# Nanobody swaps against a thioredoxin domain-containing protein

The target is a thioredoxin domain-containing protein from candidate division MSBL1, and the sequence shown may be one domain of it: MDDTVELNDKNFVEEVLEHDGPVFVDFWGSWCTACQQMEPVVTELEKKYDGEEIKIGHLNIDKNPQISSKYEIEETPTHILFENGEVVERQMGAMAKRQLEKMFQKVLDG

The binder is a nanobody, which begins as: DVQLVESGGGLVQPGGSLRLSCAASESTLDRYKIAWYRQGPGEQRELVAVILSSGITFYADSVKGRFTISRDNAKNMVYLLMSNLRPEDTAVYYCNRGRGAPWGQGTQVTVSS

Predicted structure:
Amino acid sequence: MDDTVELNDKNFVEEVLEHDGPVFVDFWGSWCTACQQMEPVVTELEKKYDGEEIKIGHLNIDKNPQISSKYEIEETPTHILFENGEVVERQMGAMAKRQLEKMFQKVLDG
Amino acid sequence: DVQLVESGGGLVQPGGSLRLSCAASESTLDRYKIAWYRQGPGEQRELVAVILSSGITFYADSVKGRFTISRDNAKNMVYLLMSNLRPEDTAVYYCNRGRGAPWGQGTQVTVSS
């Protein structure tokens, strides 16, 4: 539960910016075919990293225009890695599991 | 770690304005997210505003349109400009960078007619 969270314009600051530790955010869209293709990969990584070292959140850009606009999300899926409230890495478009796992490992390795 | 020092509080009438300042003694603030919080009498500390190193800002709903957070990297300062103050804004105000950083003494803002 605490490791995966549905993000929105109202809770983003608390769940991402105020979180003590790394947060991975999956920005997705309704009717996004690439997002559907990435879903099993993200779900597998959520299970693998189920624990206390990285928090994972999902944000629907169609329902959350304030956060989407502030981070200039122009393509989905977009994956952003946060640490201490700041962007550490940003990747646009679908990517292979290996590439996504490298993002996770970067913050876990420090 | 970095000691943050709050200043600029005071007694002000409803509708008035104050500018709070947040300074660091040993390091630059320009790489950090800085947030202002407040704690009223008998209340828990609550988030008021956030400014990211990029300059992106966020505000609590209770202060949107009245408070402005800003940074001046040349002076190594973060500010909270409070306008149209109300009695419910009365609190001790704190700035903090997160990650378990220690809290400062805060600066008291009292809005009273």

Every structure and every binding outcome here is computed, not measured; plausible as they are, they remain predictions.

1. Take the starting design as the reference, meaning the best design so far, and number its residues straight along the chain. What happens if I56L and F58Y go into the second binding loop, CDR2, and R99T into the third, CDR3? The candidate underperforms in silico by a wide margin, so the reference stays. In the reference, binder F58 packs against the target's V13, L17, I67 and K70, while I56 rests on K70 and R99 on N84. With the swaps, the model finds no placement it can trust. One possible reason is that Y58 brings a polar hydroxyl into a mostly greasy patch, but three swaps arrive together and none can be singled out.

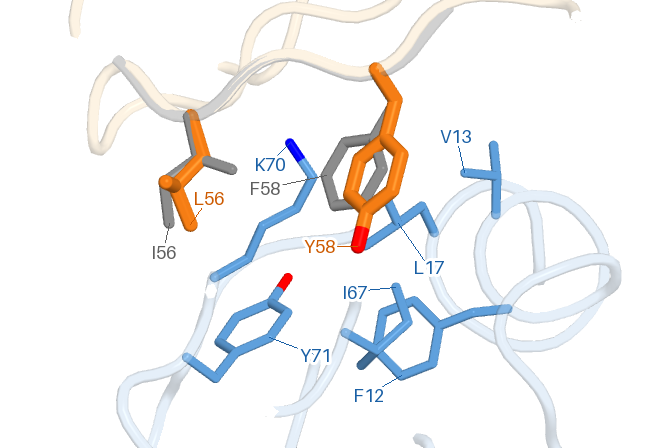
I56L and F58Y laid onto the reference's pose, with old side chains gray, new ones orange and the target's residues blue, among them V13, L17, I67 and K70. Each close-up shows one of several predicted models, with close polar atoms joined by dashes; the text goes by what most predictions agree on, which may be fewer bonds.

2. Can the binder lose a lysine in CDR1 and gain one in CDR2, through K33I and S53K? By the score this candidate is far inferior, and neither swap is kept. K33 is busy in the reference: its side chain hydrogen-bonds to the backbone of the target's L17, packs on L17 and G85, and forms a salt bridge with E18, while its own backbone bonds to E86. S53 also bonds to E86, through both backbone and side chain. No reliable pose emerges for the pair. K53 may simply be too large where a small serine sat, though the loss of K33 could matter as much.

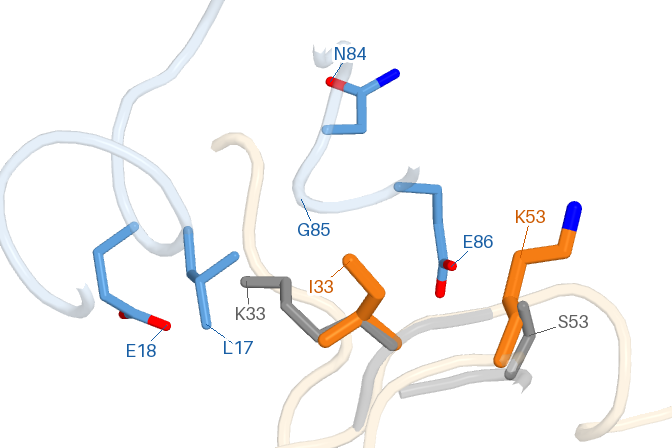
K33I and S53K laid onto the reference's pose, near the target's L17, E18, N84, G85 and E86.

3. What if a greasy CDR2 residue becomes smaller and partly polar, by L52T alone? The candidate outperforms the reference in silico, and T52 is carried forward. L52 packs on the target's L17; T52 gives that up and makes only light contact with G85 and E86. Nearby, K33 no longer packs on G85. The contact list therefore shrinks while the predicted binding improves, a reminder that counting contacts is not enough. Threonine carries both a methyl and a hydroxyl, and that mix may suit this spot beside a glycine and a charged residue.

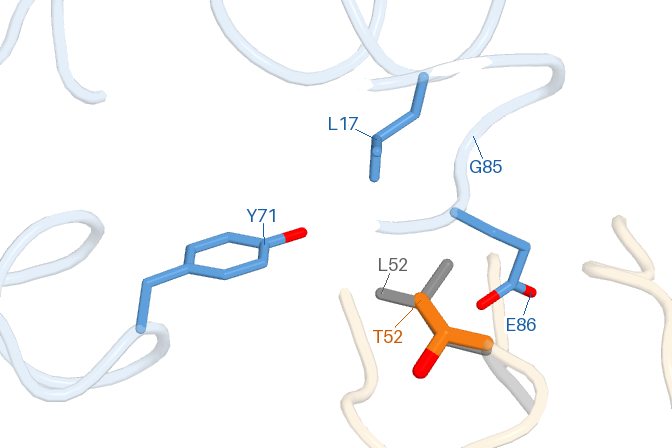
L52T beside the target's L17, Y71, G85 and E86.

4. Would an aromatic ring serve at CDR1 position 33, by K33Y? It underperforms badly in silico, and K33 remains. In the current reference, K33 still reaches the target's L17 by packing and by a hydrogen bond to its backbone, still pairs with the negative charge of E18, and still offers its backbone to E86. Y33 yields no dependable pose, so its own contacts cannot be read. Tyrosine is bulky and rigid where lysine is slim and flexible, and that shape may be hard to fit here; it also lacks the positive charge.

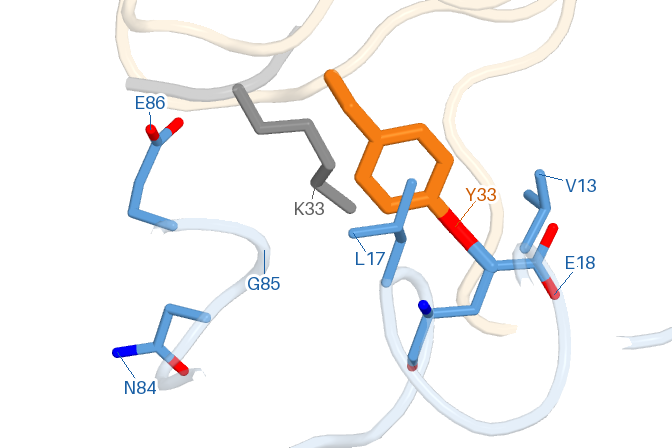
K33Y laid onto the reference's pose, near the target's V13, L17, E18, N84, G85 and E86.

5. Suppose CDR2 gains a little grease at one position and loses a side chain at another: V50L with S53G. Is that a fair trade? The candidate is superior by the score, and both swaps join the reference. V50 has only glancing contact with the target's V13, L17 and E18, whereas L50 packs firmly on L17. G53 drops serine's side-chain bond to E86 but keeps the backbone one. K33 also loses its salt bridge with E18. Leucine's extra length probably helps it meet L17, greasy against greasy, although the pair is not tested apart.

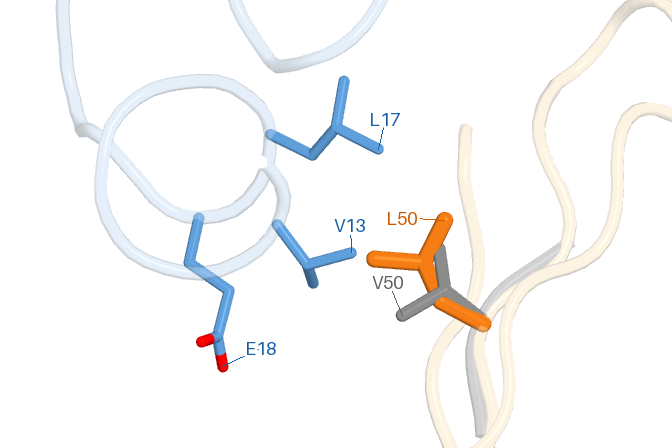
V50L beside the target's V13, L17 and E18.

6. Does a more flexible greasy chain at 50 and a large aromatic at 57 improve CDR2 further, as L50M and T57Y? No: the candidate is inferior by the score, and the reference holds. M50 touches both V13 and L17 of the target, where L50 packs on L17 alone, and position 57 keeps its backbone hydrogen bond to K70. The losses appear next door, where F58 no longer packs on I67 or Y71. The much larger Y57 may disturb its neighbor, but the two swaps are not separated.

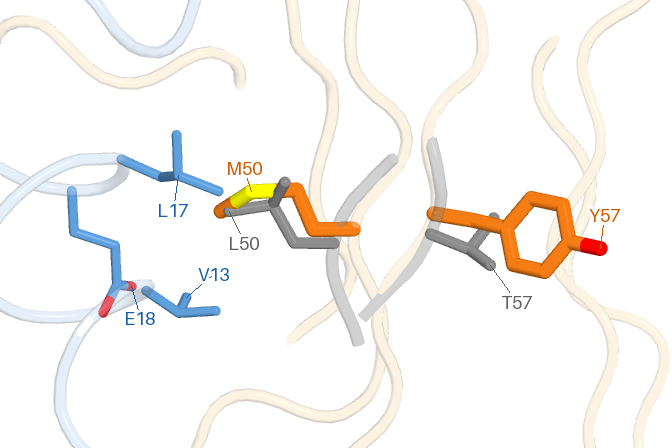
L50M and T57Y, with the target's V13, L17 and E18.

7. Is threonine at 52 worth keeping, or will the smaller alanine do, by T52A? The candidate underperforms in silico, and T52 stays in the reference. T52 only brushes the target's Y71, G85 and E86; A52 brushes G85 and E86 and leaves Y71 alone. The change on paper is small. Alanine lacks the hydroxyl and some of the size of threonine, and even such light contact may count here.

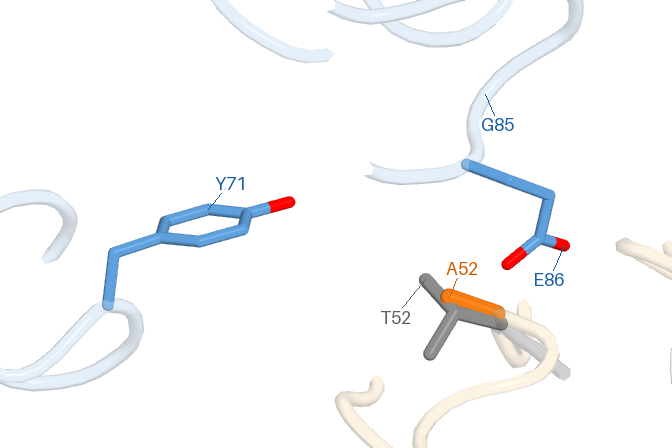
T52A beside the target's Y71, G85 and E86.

8. The target's K70 is positively charged, so might a negative charge in CDR2 attract it? I56E supplies one, and R31N in CDR1 comes with it. This candidate is far inferior by the score, and the reference is unchanged. I56 packs on K70 and also on the ring of Y71, while R31 lies lightly against E86. The model commits to no pose for the new pair. Glutamate is a poor greasy partner for Y71, and its attraction to K70 may not repay that; losing R31's positive charge near E86 could also contribute.

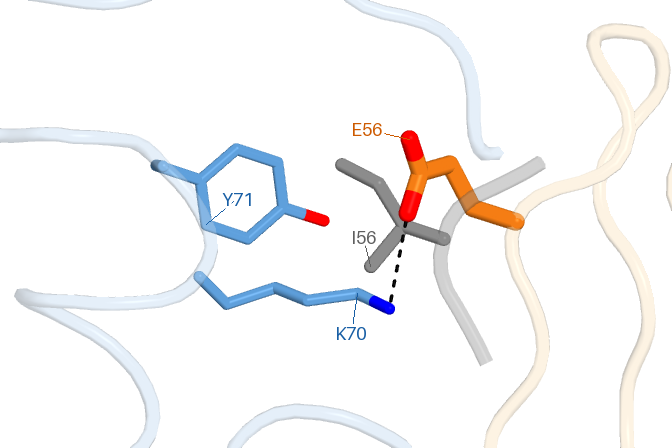
I56E beside the target's K70 and Y71.

9. What do three CDR2 swaps do together: G53A, T57D and the larger aromatic F58W? They leave the candidate trailing by a long way in silico, and none is adopted. Yet the contacts look respectable. A53 keeps the backbone bond to the target's E86, D57 adds a salt bridge with K70, and W58 packs on V13, L17, I67, K70 and Y71 just as F58 does. K33 gains contacts with E18 and H19 but loses its backbone bond to E86. The contacts do not explain so large a drop; tryptophan's extra bulk is one possible strain.

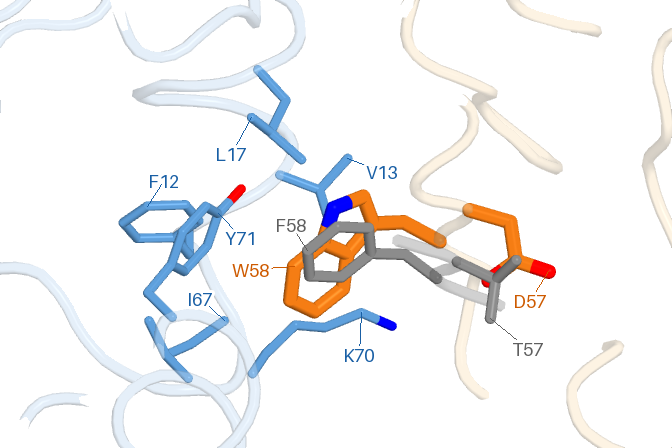
T57D and F58W beside the target's F12, V13, L17, I67, K70 and Y71.

10. How much of K33's long side chain is needed? K33A trims it almost away, accompanied by D30S in CDR1 and S54A in CDR2. The candidate underperforms severely in silico, and the reference stands. K33 now packs on the target's L17 and N84 and hydrogen-bonds to N84 and to the backbone of L17. A33 keeps the backbone bond to E86, adds one between backbones with N84, and packs on G85, but loses L17. D30 has no steady contact, and S54 only grazes E86 before and after its swap. Alanine is probably too short to reach L17, though the trio hides each swap's share.

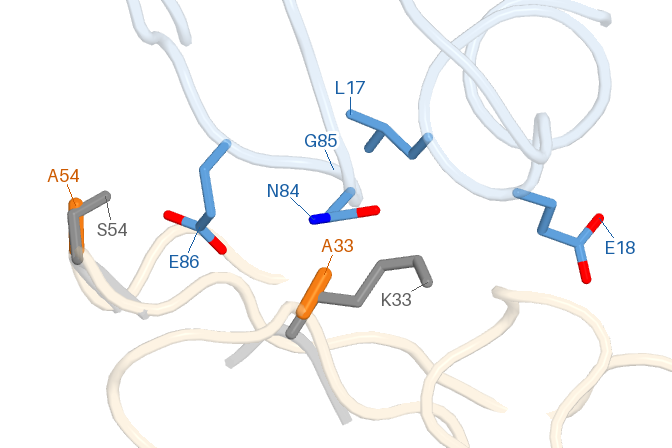
K33A and S54A beside the target's L17, E18, N84, G85 and E86.

11. Then does position 33 need lysine's charge, or only its length? K33M, tried alone, keeps the length and drops the charge. By the score it is neither superior nor inferior, about level, so the reference keeps K33. M33 loses the side-chain hydrogen bonds to N84 and to the backbone of the target's L17. It still packs on L17, and its backbone still bonds to E86. A long, flexible, greasy side chain seems able to make up for the lost polar contacts.

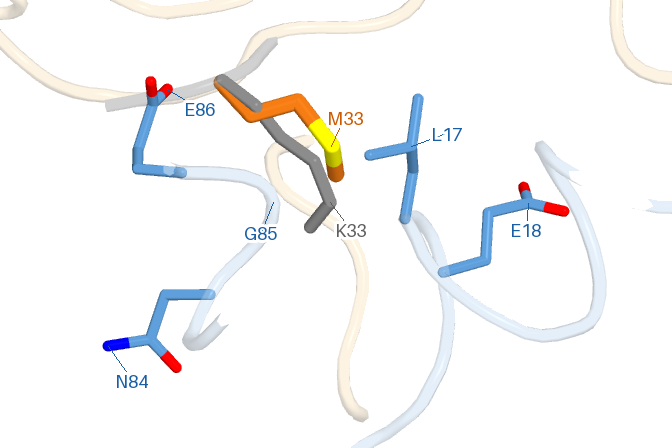
K33M beside the target's L17, E18, N84, G85 and E86.

12. Could a ring at position 50 cover more of the target than leucine does? L50Y tests it, together with G98V in CDR3. The candidate is far inferior by the score, and L50 and G98 both stay. L50 packs on the target's L17, and G98 passes lightly by N84. With the two swaps, no pose can be relied on. Tyrosine is larger and more polar than leucine, and valine adds bulk where glycine has no side chain; either could cause the trouble.

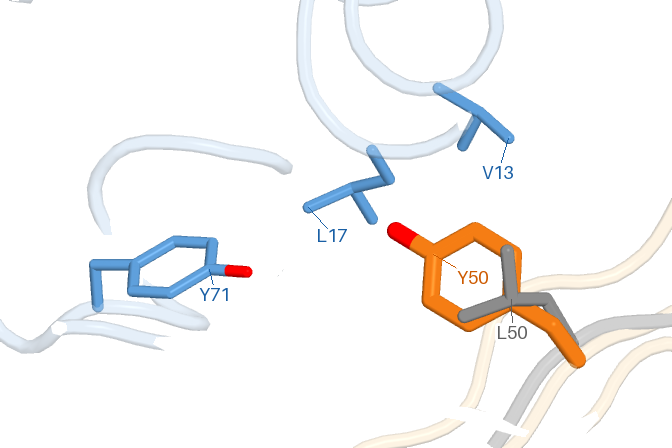
L50Y laid onto the reference's pose, near the target's V13, L17 and Y71.

13. If threonine works at 52, will another small polar residue, by T52N? In silico it underperforms by a wide margin, and T52 survives again. T52 makes only light contact with the target's Y71, G85 and E86, and N52 leaves the model without a trustworthy pose. So modest a swap with so large a cost is not explained by the contacts. Asparagine is more polar and lacks threonine's methyl, which may be part of it.

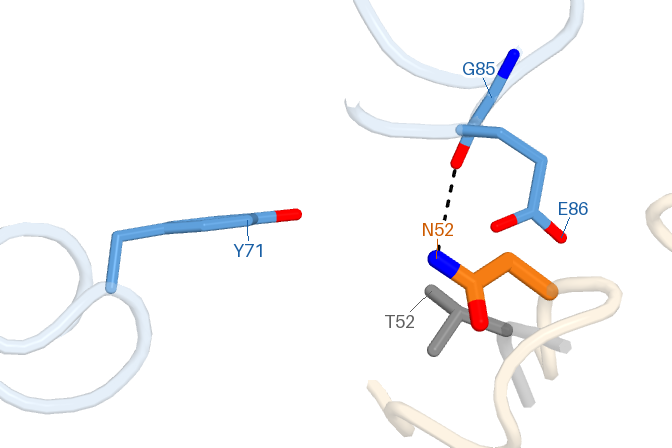
T52N beside the target's Y71, G85 and E86.

14. Can the ring at 58 be made polar? F58H does that, alongside R31I in CDR1 and G100A in CDR3. The candidate falls far short of the reference by the score, and nothing is carried forward. F58 packs on the target's V13, L17, I67, K70 and Y71, while R31 and G100 lightly touch E86 and D20. No firm pose is found for the trio. Histidine is still a ring but a more polar one, likely a poorer match for so greasy a patch, though the other two swaps share the suspicion.

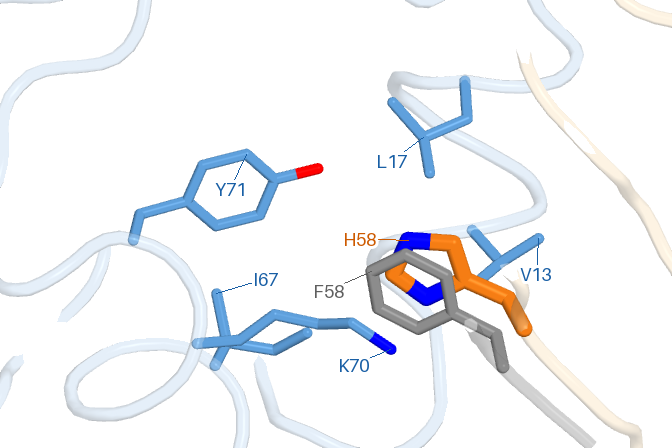
F58H beside the target's V13, L17, I67, K70 and Y71.

15. Methionine returns at position 50: how does L50M fare with R31N in CDR1 and T57L in CDR2? Much worse than the reference, which it heavily underperforms in silico, so all three are dropped. The contacts hardly show it. N31 still grazes the target's E86, M50 packs on V13 as well as L17, and L57 keeps the backbone bond to K70. Something beyond this list must weigh on the prediction. R31N does remove a positive charge near negative E86, which may be one part.

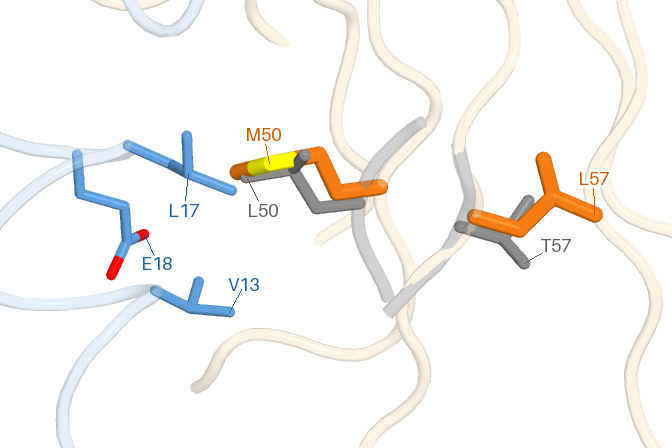
L50M and T57L, with the target's V13, L17 and E18.

16. If position 57 meets K70 through its backbone, does its side chain matter at all? T57G removes it, while R31T alters CDR1. The candidate is inferior by the score, and the reference keeps R31 and T57. G57 holds the backbone bond to the target's K70, and T31 still lies lightly by E86. K33 loses its hydrogen bond to the backbone of L17, yet K33M gives up that same bond at no predicted cost, so this is a weak explanation. Loss of R31's charge near E86 is another candidate cause.

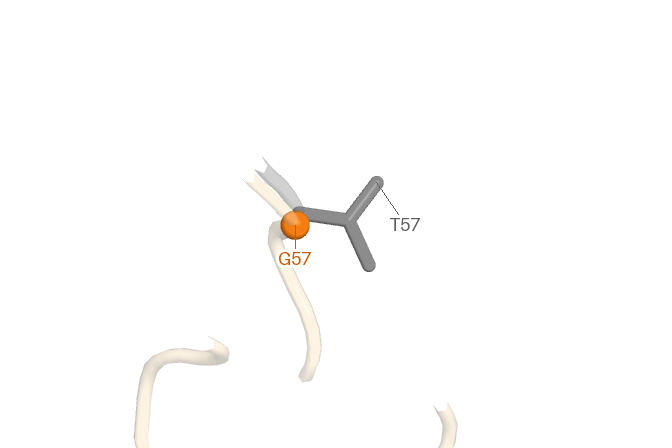
T57G, with no target residue close enough to be drawn.

17. What if K33M comes back with company, Y32Q in CDR1 and R99H in CDR3? This candidate is superior by the score, and all three swaps enter the reference. Q32 brushes the target's E86 much as Y32 does, and M33 behaves as it does alone, packing on L17 with its backbone bonded to E86. The visible change is at 99. R99 packs only on N84; H99 packs on E18, D20 and N84 and hydrogen-bonds to the backbone of L17 and H19. Since K33M alone is level, the gain probably owes more to H99, Q32 or the combination, and H99 shows the new contacts.

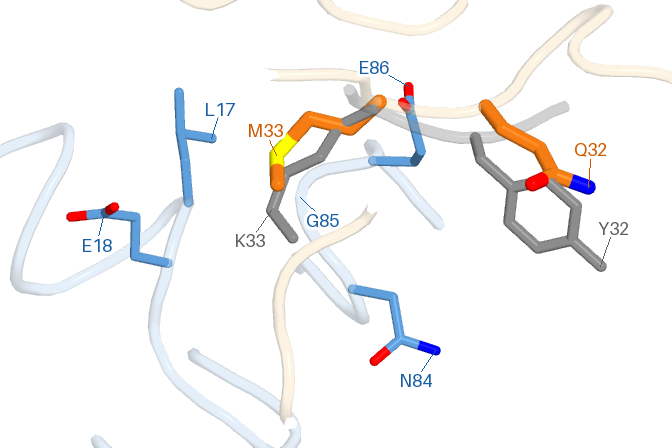
Y32Q and K33M beside the target's L17, E18, N84, G85 and E86.

18. With the surroundings changed, does T52A deserve a second hearing? It again underperforms in silico, and T52 stays. In this reference T52 lightly touches the target's L17, Y71, G85 and E86; A52 keeps only G85 and E86. Elsewhere K64 of the binder gains a hydrogen bond to the target's Q66, which does not rescue the result. As before, the small loss of size and of a hydroxyl seems to matter.

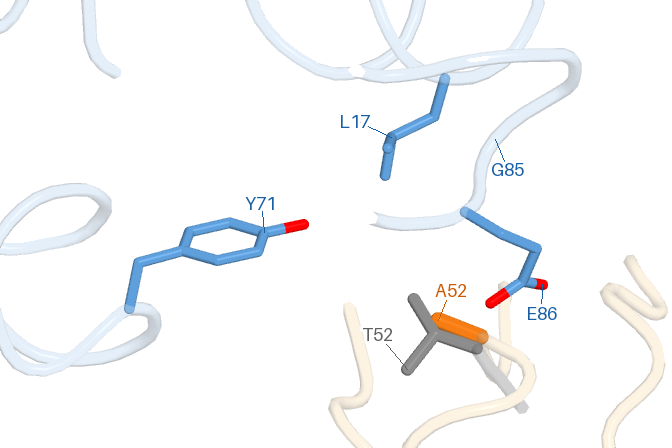
T52A beside the target's L17, Y71, G85 and E86.

19. Does position 58 need a ring, or will any greasy side chain serve? F58L, on its own, puts the question cleanly. The candidate is far inferior by the score, and F58 remains. L58 still packs on the target's V13, I67 and K70 but loses L17 and Y71. M33 also loses its backbone bond to E86, while K64 gains one to Q66. Leucine is greasy but smaller and not aromatic, so it probably cannot fill the space the ring covers.

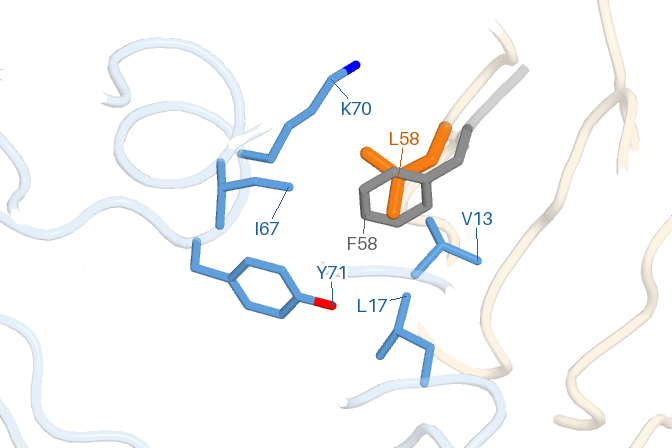
F58L beside the target's V13, L17, I67, K70 and Y71.

The best design overall is therefore the reference that emerges from the seventeenth candidate. It carries Y32Q, K33M, V50L, L52T, S53G and R99H, and by the score it is far superior to the starting design. Its sequence is: DVQLVESGGGLVQPGGSLRLSCAASESTLDRQMIAWYRQGPGEQRELVALITGSGITFYADSVKGRFTISRDNAKNMVYLLMSNLRPEDTAVYYCNRGHGAPWGQGTQVTVSS

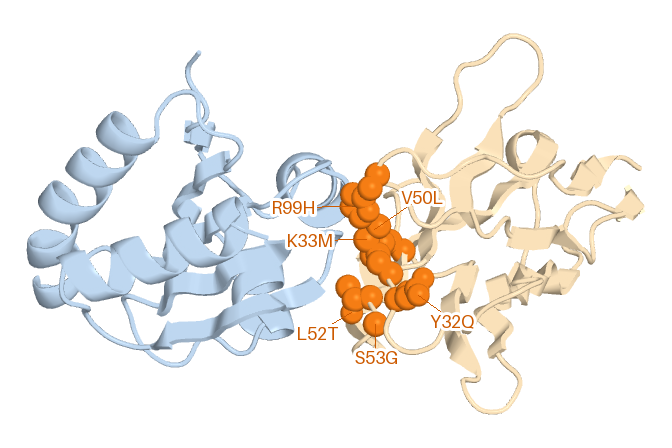
The whole final complex, target pale blue and binder pale orange, with the side chains that differ from the start as orange spheres.

What, then, does this target want from a binder? The predictions favor a greasy center built on F58, which covers V13, L17, I67, K70 and Y71. Leucine alone fails there by a wide margin; tyrosine, tryptophan and histidine fail too, though always in company. Beside it, position 50 favors leucine against L17. Methionine and tyrosine do worse, again only in combinations.

Position 33 favors a long, flexible side chain that reaches L17: lysine and methionine are level, so charge is not essential, while tyrosine alone is heavily penalized. Position 52 favors threonine over leucine, alanine and asparagine, each tested singly. At 53, glycine arrives with a gain shared with V50L, and the backbone bond to E86 needs no side chain.

The backbone at 57 meets K70 whatever the side chain, yet no replacement for threonine comes out ahead, and none is tested alone. I56 packs on K70 and Y71, and its replacements fail only in company, so keeping it is the cautious choice. The same holds for R31 near E86. At 99, histidine looks promising for its bonds to the backbone of L17 and H19, but its share of the gain is unproven.

What to avoid, by these predictions, is polarity or misfit bulk in the greasy center, a rigid ring at 33, and trust in contact lists alone, since several candidates keep their contacts and still fall behind.